Client: The target is Regulator of ribonuclease activity B domain-containing protein, from Gammaproteobacteria: MTLPNDENGSVLAEMQAAGIDLSQPIIVEFFQLFEQQENANALAQHLTDSEMDVKVNVHPDQTPNVWDVDCQIEMIPSYDNIIAMEETFEQLARKFDGYNDGWGVHYA

The starting antibody Fv, numbered sequentially along each chain: VH: EVQLQQSGPELVKPGASVKISCKASGYSFRAFYMNWVKQSHGKNLEWIGLIDGKDGEVRYNQKFKGKATLTVDKSSRTAYMELLSLTSEDSAVYYCARSLALPYAFNVWGAGTTVTVSS VL: DIQMTQTTSSLSASLGDRVTISCRASQDISNRLHWYQQKPDGTVNLLIFYASSLHSGVPSRFSGSGSGTDYSLTISNLEQEDIATYFCQQSLSLPLTFGGGTKLEIK

Consultant: Every structure and binding verdict here comes from computation rather than experiment.

Client: I'm worried that heavy-chain lysine 54 to glycine with leucine 100 to tyrosine might wreck binding. Should I be?

Consultant: Yes, binding is predicted to worsen greatly, with no reliable pose. In the starting design, Lys54 forms a salt bridge with target Glu29 and rests on His106, while Leu100 lies against target Val11 and Glu14. Glycine cannot keep that bridge, but either mutation could be responsible.

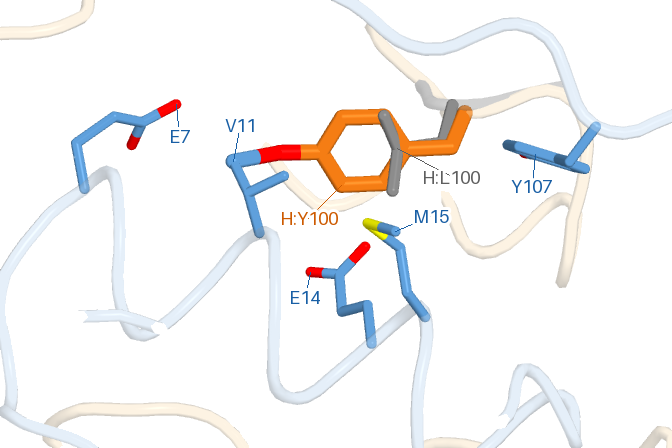
Heavy-chain leucine 100 to tyrosine, old side chain gray and new orange, with target Glu7, Val11 and Glu14 in blue. Only one of the repeated predictions is pictured each time, with dashes for its possible hydrogen bonds; only those that persist from model to model count as bonds in the text.

Client: Is heavy-chain alanine 31 to glycine with proline 103 to leucine a gain or a loss?

Consultant: A predicted gain, making this the best design so far. In CDR-H3, Leu103 keeps proline's contacts with target Glu14 and Ala18 and also reaches Met15. Position 31 only grazes the target either way. Fuller nonpolar packing on the helix may explain the gain, though neither mutation is isolated.

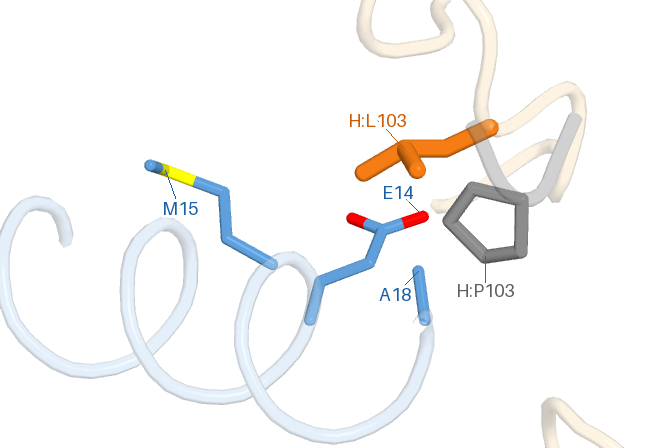
Heavy-chain proline 103 to leucine, with target Glu14, Met15 and Ala18.

Client: Does heavy-chain leucine 100 to tyrosine with leucine 102 to glutamine bind better or worse than the best design so far?

Consultant: Neither; predicted binding is about equal, so the pair is not kept. Tyr100 retains target Val11, gives up Met15, meets Ser10 and Glu14, and hydrogen-bonds to Glu7. Gln102 rests on target Tyr107 as leucine does. Tyrosine can evidently fit, which casts suspicion on losing Lys54 in the first trial.

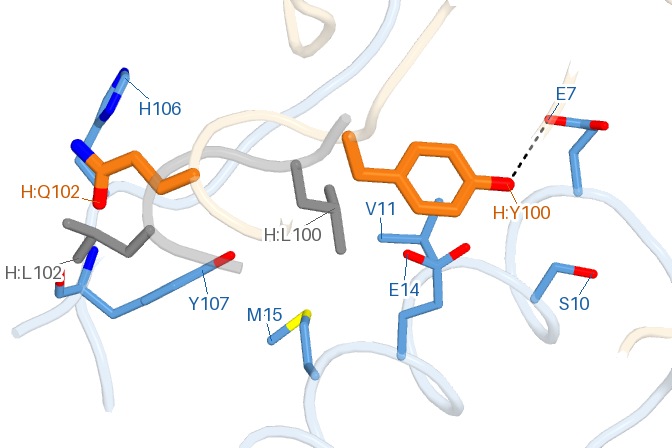
Heavy-chain leucine 100 to tyrosine and leucine 102 to glutamine, with target Glu7, Ser10, Val11, Glu14 and Tyr107.

Client: Would heavy-chain arginine 30 to methionine change binding?

Consultant: Yes, it is predicted to be far weaker, without a dependable pose, so arginine stays. From CDR-H1, Arg30 lies on target Phe31, hydrogen-bonds to the Gln32 backbone and forms salt bridges with Asp68, Asp70 and Asp101. Methionine is long but neutral, so this acidic patch probably needs a positive charge.

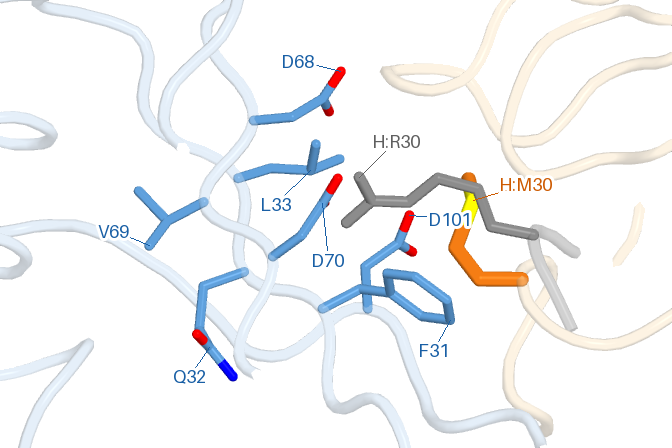
Heavy-chain arginine 30 to methionine, with target Phe31, Asp68, Asp70 and Asp101.

Client: Does heavy-chain alanine 101 to arginine with light-chain tyrosine 50 to glutamine lose affinity?

Consultant: Yes, predicted affinity falls, and both are dropped. Arg101 rests on target Tyr107 instead of His106. Tyr50, in CDR-L2, covers target Ala17 and Ala18, which glutamine hardly reaches. A broad ring plausibly suits those small nonpolar residues better, though either mutation may contribute.

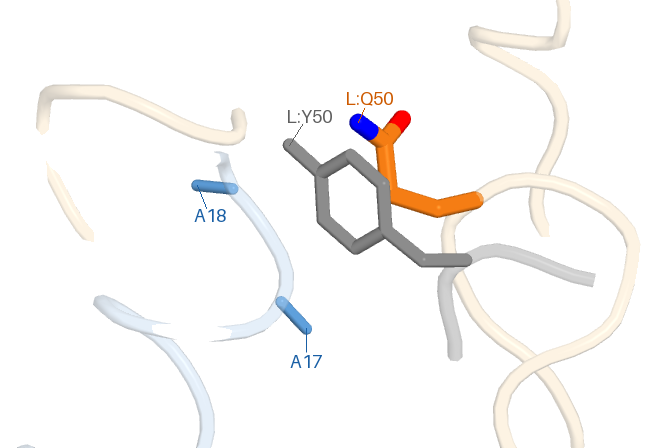
Light-chain tyrosine 50 to glutamine, with target Ala17 and Ala18.

Client: Do heavy-chain arginine 30 to lysine, arginine 98 to isoleucine, leucine 102 to isoleucine and asparagine 107 to arginine together strengthen or weaken the complex?

Consultant: They weaken it in the prediction and shift the pose, so none is kept. Lys30 still pairs with target Asp101, but not Asp68 or Asp70. Ile98 loses the salt bridge to target Glu7, and Arg107 the hydrogen bond to Glu14. Ile102 adds packing on target Met15 and Ala18, apparently too little to compensate.

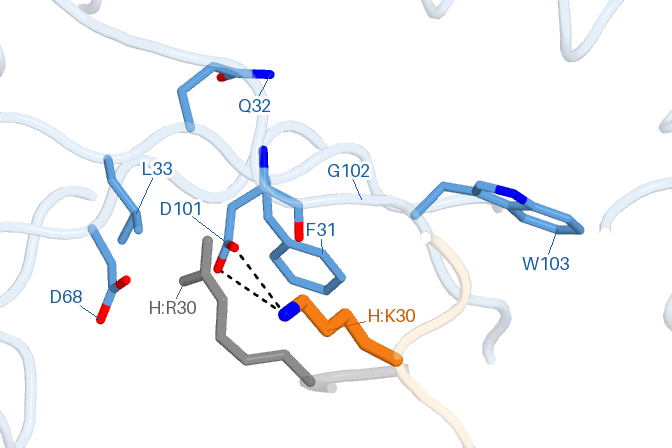
Heavy-chain arginine 30 to lysine, with target Phe31, Asp68 and Asp101.

Client: Should I worry about heavy-chain alanine 105 to asparagine?

Consultant: No, predicted binding improves greatly, and this becomes the best design so far. Alanine only brushes target Glu14, whereas asparagine's amide reaches far enough to hydrogen-bond with it. Heavy-chain Asn107 also settles against that glutamate, and Ser28 gains a bond to the target's Asp101 backbone. Giving Glu14 a well-placed donor is the likeliest explanation.

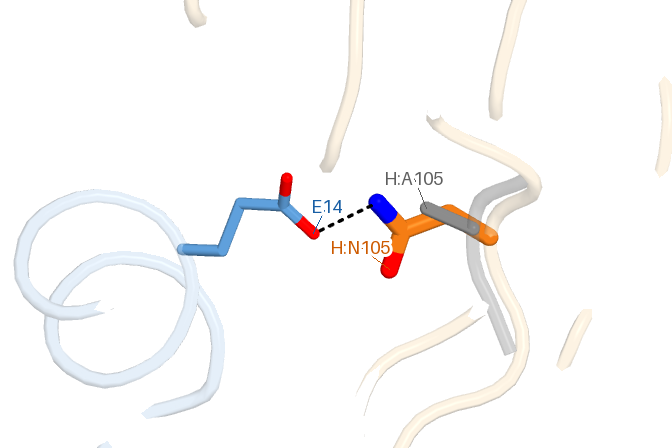
Heavy-chain alanine 105 to asparagine, with target Glu14.

Client: In your view, is heavy-chain serine 28 to arginine, alanine 101 to phenylalanine and leucine 102 to methionine a gain or a loss?

Consultant: A large predicted loss, so we discard it. Ser28 sits on target Gly102 and bonds to the backbone of Asp101 and Trp103; arginine instead reaches target Glu86. Phe101 and Met102 leave target His106 for Tyr107, and heavy-chain Arg30 loses target Asp68. The new salt bridge seemingly cannot repay that disruption.

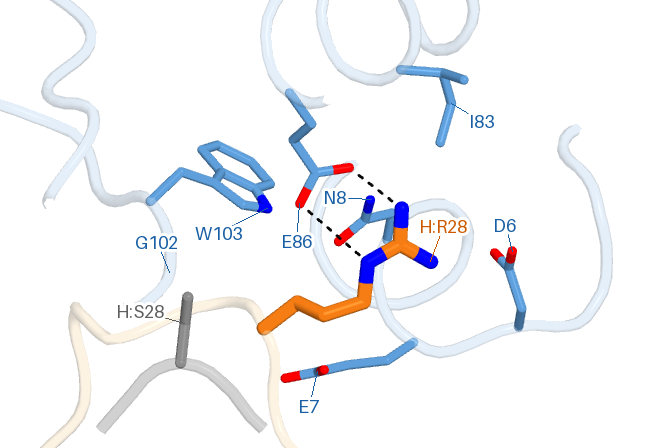
Heavy-chain serine 28 to arginine, with target Glu7, Glu86, Gly102 and Trp103.

Client: Tell me whether heavy-chain arginine 30 to isoleucine with leucine 102 to phenylalanine binds better or worse.

Consultant: Far worse in the prediction, with no trustworthy pose, so neither is kept. Leu102's packing on target His106 and Ala108 may suffer. But isoleucine, like methionine, cannot pair with the target's aspartates, which could alone explain the result.

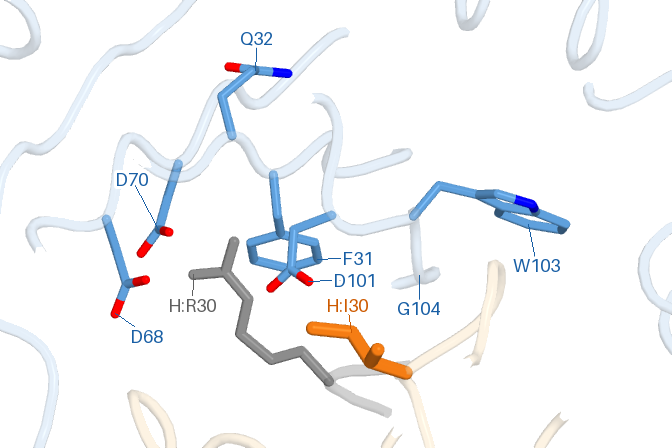
Heavy-chain arginine 30 to isoleucine, with target Phe31, Asp68, Asp70 and Asp101.

Client: Would heavy-chain glycine 31 to proline, phenylalanine 32 to histidine and alanine 101 to leucine make any difference?

Consultant: Yes, modelled binding is much weaker, and all are dropped. Pro31 gains packing on target Gly104, but His32 loses phenylalanine's contact with Val11, and Leu101 loses alanine's with His106. Heavy-chain Ser28 also rearranges its backbone bonds, perhaps because rigid proline reshapes the loop.

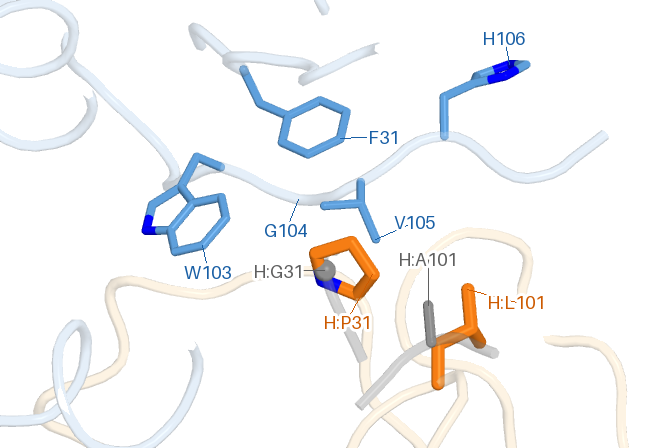
Heavy-chain glycine 31 to proline and alanine 101 to leucine, with target Gly104 and His106.

Client: Does heavy-chain alanine 101 to serine cost affinity?

Consultant: Yes, predicted affinity drops, so alanine stays. Serine keeps the packing on target His106 and even adds a hydrogen bond to it, so the contacts don't explain the loss. Possibly the bond fails to repay stripping water from the hydroxyl.

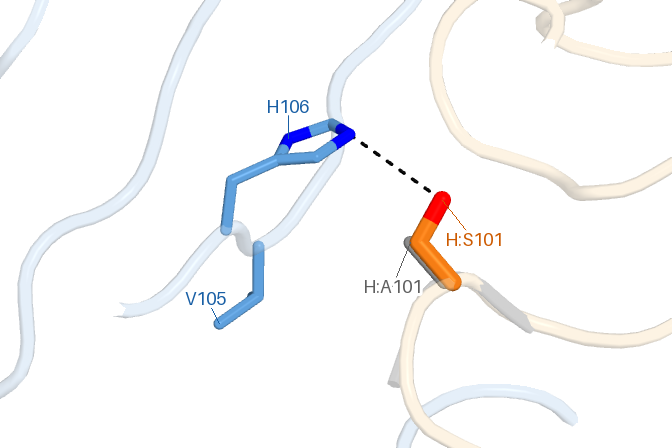
Heavy-chain alanine 101 to serine, with target Val105 and His106.

Client: Do heavy-chain arginine 30 to lysine and tyrosine 33 to asparagine, with light-chain histidine 55 to glutamine, strengthen or weaken the complex?

Consultant: They are predicted to strengthen it, giving the best design so far. Lys30 gives up target Asp70 and Gln32 but keeps Phe31 and the salt bridges to Asp68 and Asp101. Before and after, position 33 has no lasting target contact and light-chain 55 only skims Glu14. The gain is unexplained, but lysine can evidently supply the charge.

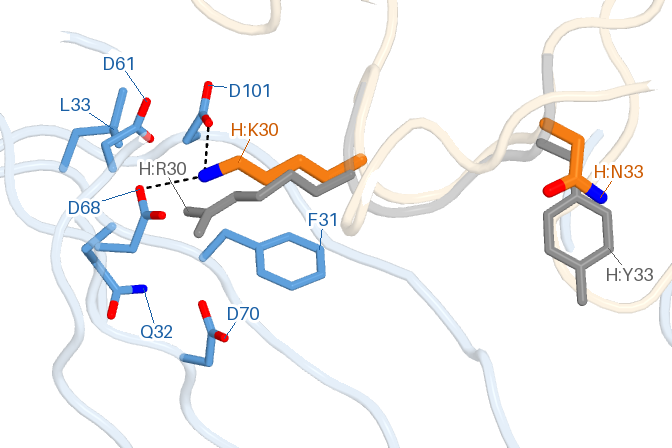
Heavy-chain arginine 30 to lysine and tyrosine 33 to asparagine, with target Phe31, Asp68, Asp70 and Asp101.

Client: Might heavy-chain phenylalanine 32 to alanine, leucine 100 to arginine and asparagine 107 to aspartate, with light-chain tyrosine 50 to phenylalanine, wreck binding?

Consultant: Yes, predicted binding is far worse and no convincing pose emerges, so we discard them. Arginine puts charge where leucine meets target Val11, and aspartate replaces a donor to Glu14 with a like charge. Phe32 only grazes the target here, and phenylalanine at light-chain 50 retains a ring, so those look milder, though none is isolated.

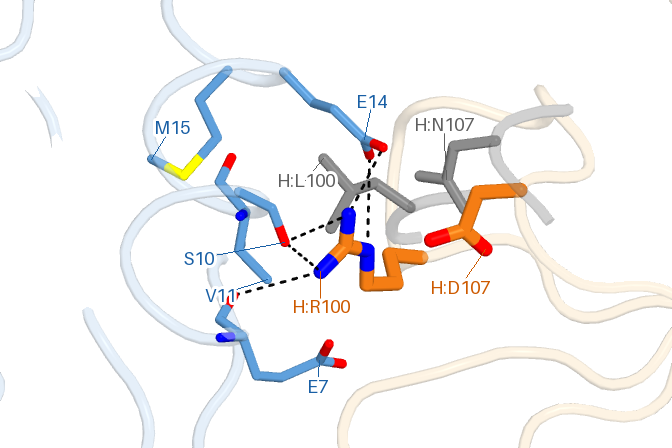
Heavy-chain leucine 100 to arginine and asparagine 107 to aspartate, with target Glu7, Val11 and Glu14.

Client: Is heavy-chain leucine 103 to phenylalanine a gain or a loss?

Consultant: A predicted loss, so leucine stays. The ring keeps target Ala18 and reaches Met15 and Ile20, but leaves Glu14, and heavy-chain Asn107 loses its packing there too. Extra bulk may unsettle the loop around that glutamate.

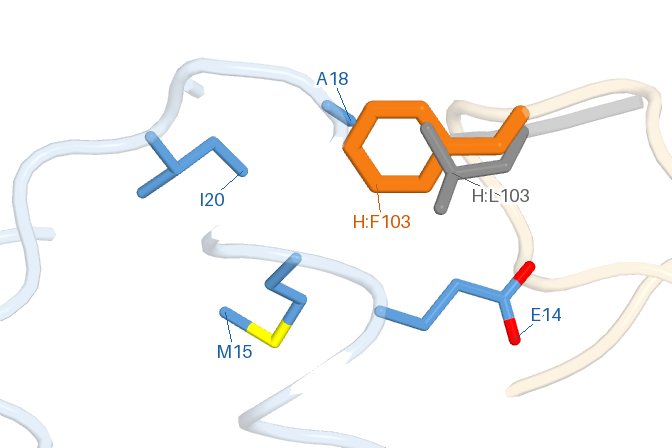
Heavy-chain leucine 103 to phenylalanine, with target Glu14, Met15, Ala18 and Ile20.

Client: Is binding better or worse with heavy-chain lysine 30 to methionine and light-chain tyrosine 50 to glycine?

Consultant: Far worse by prediction, with no credible pose, and neither is kept. Methionine removes the charge facing target Asp68 and Asp101, while glycine removes the ring over Ala17 and Ala18. The earlier methionine trial suggests the lost charge could suffice.

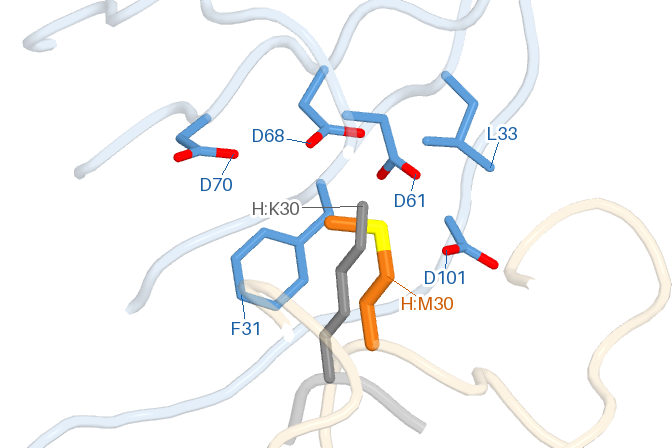
Heavy-chain lysine 30 to methionine, with target Phe31, Asp68 and Asp101.

Client: Would heavy-chain asparagine 33 to aspartate, aspartate 52 to asparagine and asparagine 107 to serine alter binding?

Consultant: Yes, it is expected to weaken, so the set is dropped. Position 33 still makes no firm contact, and 52 loses a faint one with target His106. The shorter Ser107 gives up asparagine's hydrogen bond and packing with target Glu14, and heavy-chain Leu100 moves from Glu14 to Met15. No single cause is isolated.

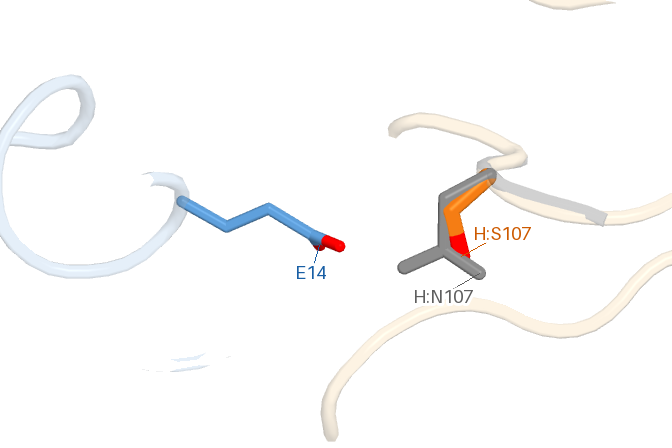
Heavy-chain asparagine 107 to serine, with target Glu14.

Client: Do heavy-chain aspartate 55 to asparagine, phenylalanine 106 to leucine and asparagine 107 to serine, with light-chain serine 91 to glycine, lose affinity?

Consultant: No, predicted affinity rises, making this the best design so far. Ser107 again surrenders the bond to target Glu14, so that bond looks dispensable with Asn105 present. The other positions make no consistent target contact before or after, leaving the gain unexplained. Removing a negative charge against an acidic target might help.

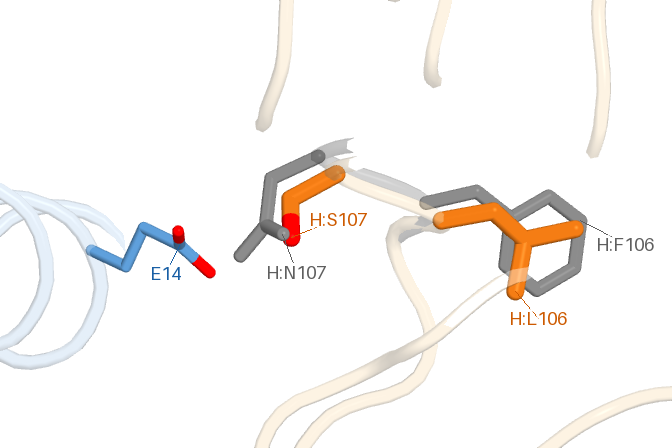
Heavy-chain asparagine 107 to serine and phenylalanine 106 to leucine, with target Glu14.

Client: Do heavy-chain alanine 101 to serine, asparagine 105 to arginine and serine 107 to arginine strengthen or weaken the complex?

Consultant: They weaken it greatly in the prediction, leaving no reliable pose, and are dropped. Serine beside target His106 is already unfavorable alone. Arginines might seem suited to target Glu14, but they replace Asn105's hydrogen bond and Ser107's light touch with bulk that may not fit.

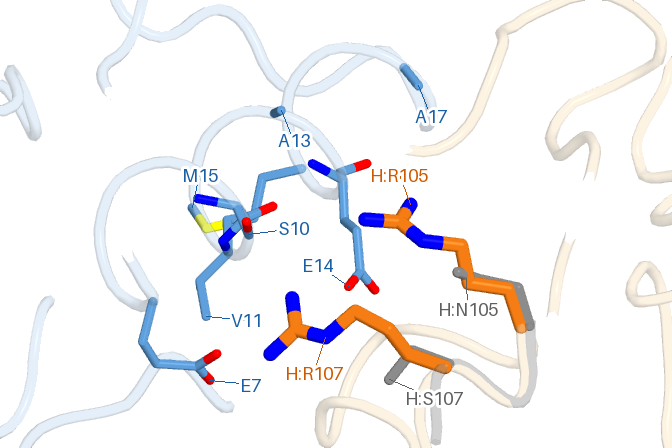
Heavy-chain asparagine 105 to arginine and serine 107 to arginine, laid onto the earlier design's pose, with target Glu7, Ser10 and Glu14.

Client: Which design is best overall?

Consultant: The one from the seventeenth trial, with a confidently modelled interface and far better predicted binding than the start: VH: EVQLQQSGPELVKPGASVKISCKASGYSFKGFNMNWVKQSHGKNLEWIGLIDGKNGEVRYNQKFKGKATLTVDKSSRTAYMELLSLTSEDSAVYYCARSLALLYNLSVWGAGTTVTVSS VL: DIQMTQTTSSLSASLGDRVTISCRASQDISNRLHWYQQKPDGTVNLLIFYASSLQSGVPSRFSGSGSGTDYSLTISNLEQEDIATYFCQQGLSLPLTFGGGTKLEIK

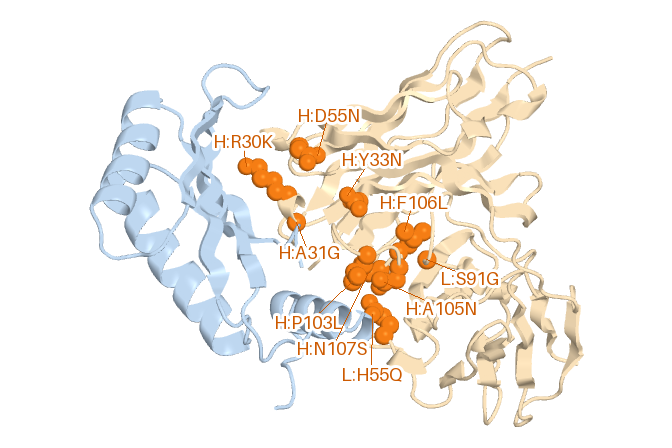
The final complex, target pale blue and binder pale orange, with side chains that differ from the start as orange spheres.

Client: What does this target want from a binder?

Consultant: The predictions favor positive charges facing its acidic residues, most clearly lysine or arginine at heavy-chain 30 against target Asp68 and Asp101. Heavy-chain Lys54, Lys74, Arg77 and Arg98 also pair with target Glu29, Asp68, Asp101 and Glu7, respectively.

Along the target's helix, they favor heavy-chain Asn105 bonding to Glu14, with nonpolar cover from heavy-chain Phe32 and Leu100 on Val11, and heavy-chain Leu103 and light-chain Tyr50 around Ala18. Small residues appear to suit heavy-chain 28, against the target's backbone, and 101, where alanine meets target His106.

They disfavor a nonpolar residue at heavy-chain 30, serine at 101 and phenylalanine at 103. Bulk at heavy-chain 28 or 101, arginines crowding target Glu14 and removal of the light-chain Tyr50 ring also look risky, although that evidence comes only from combined mutations.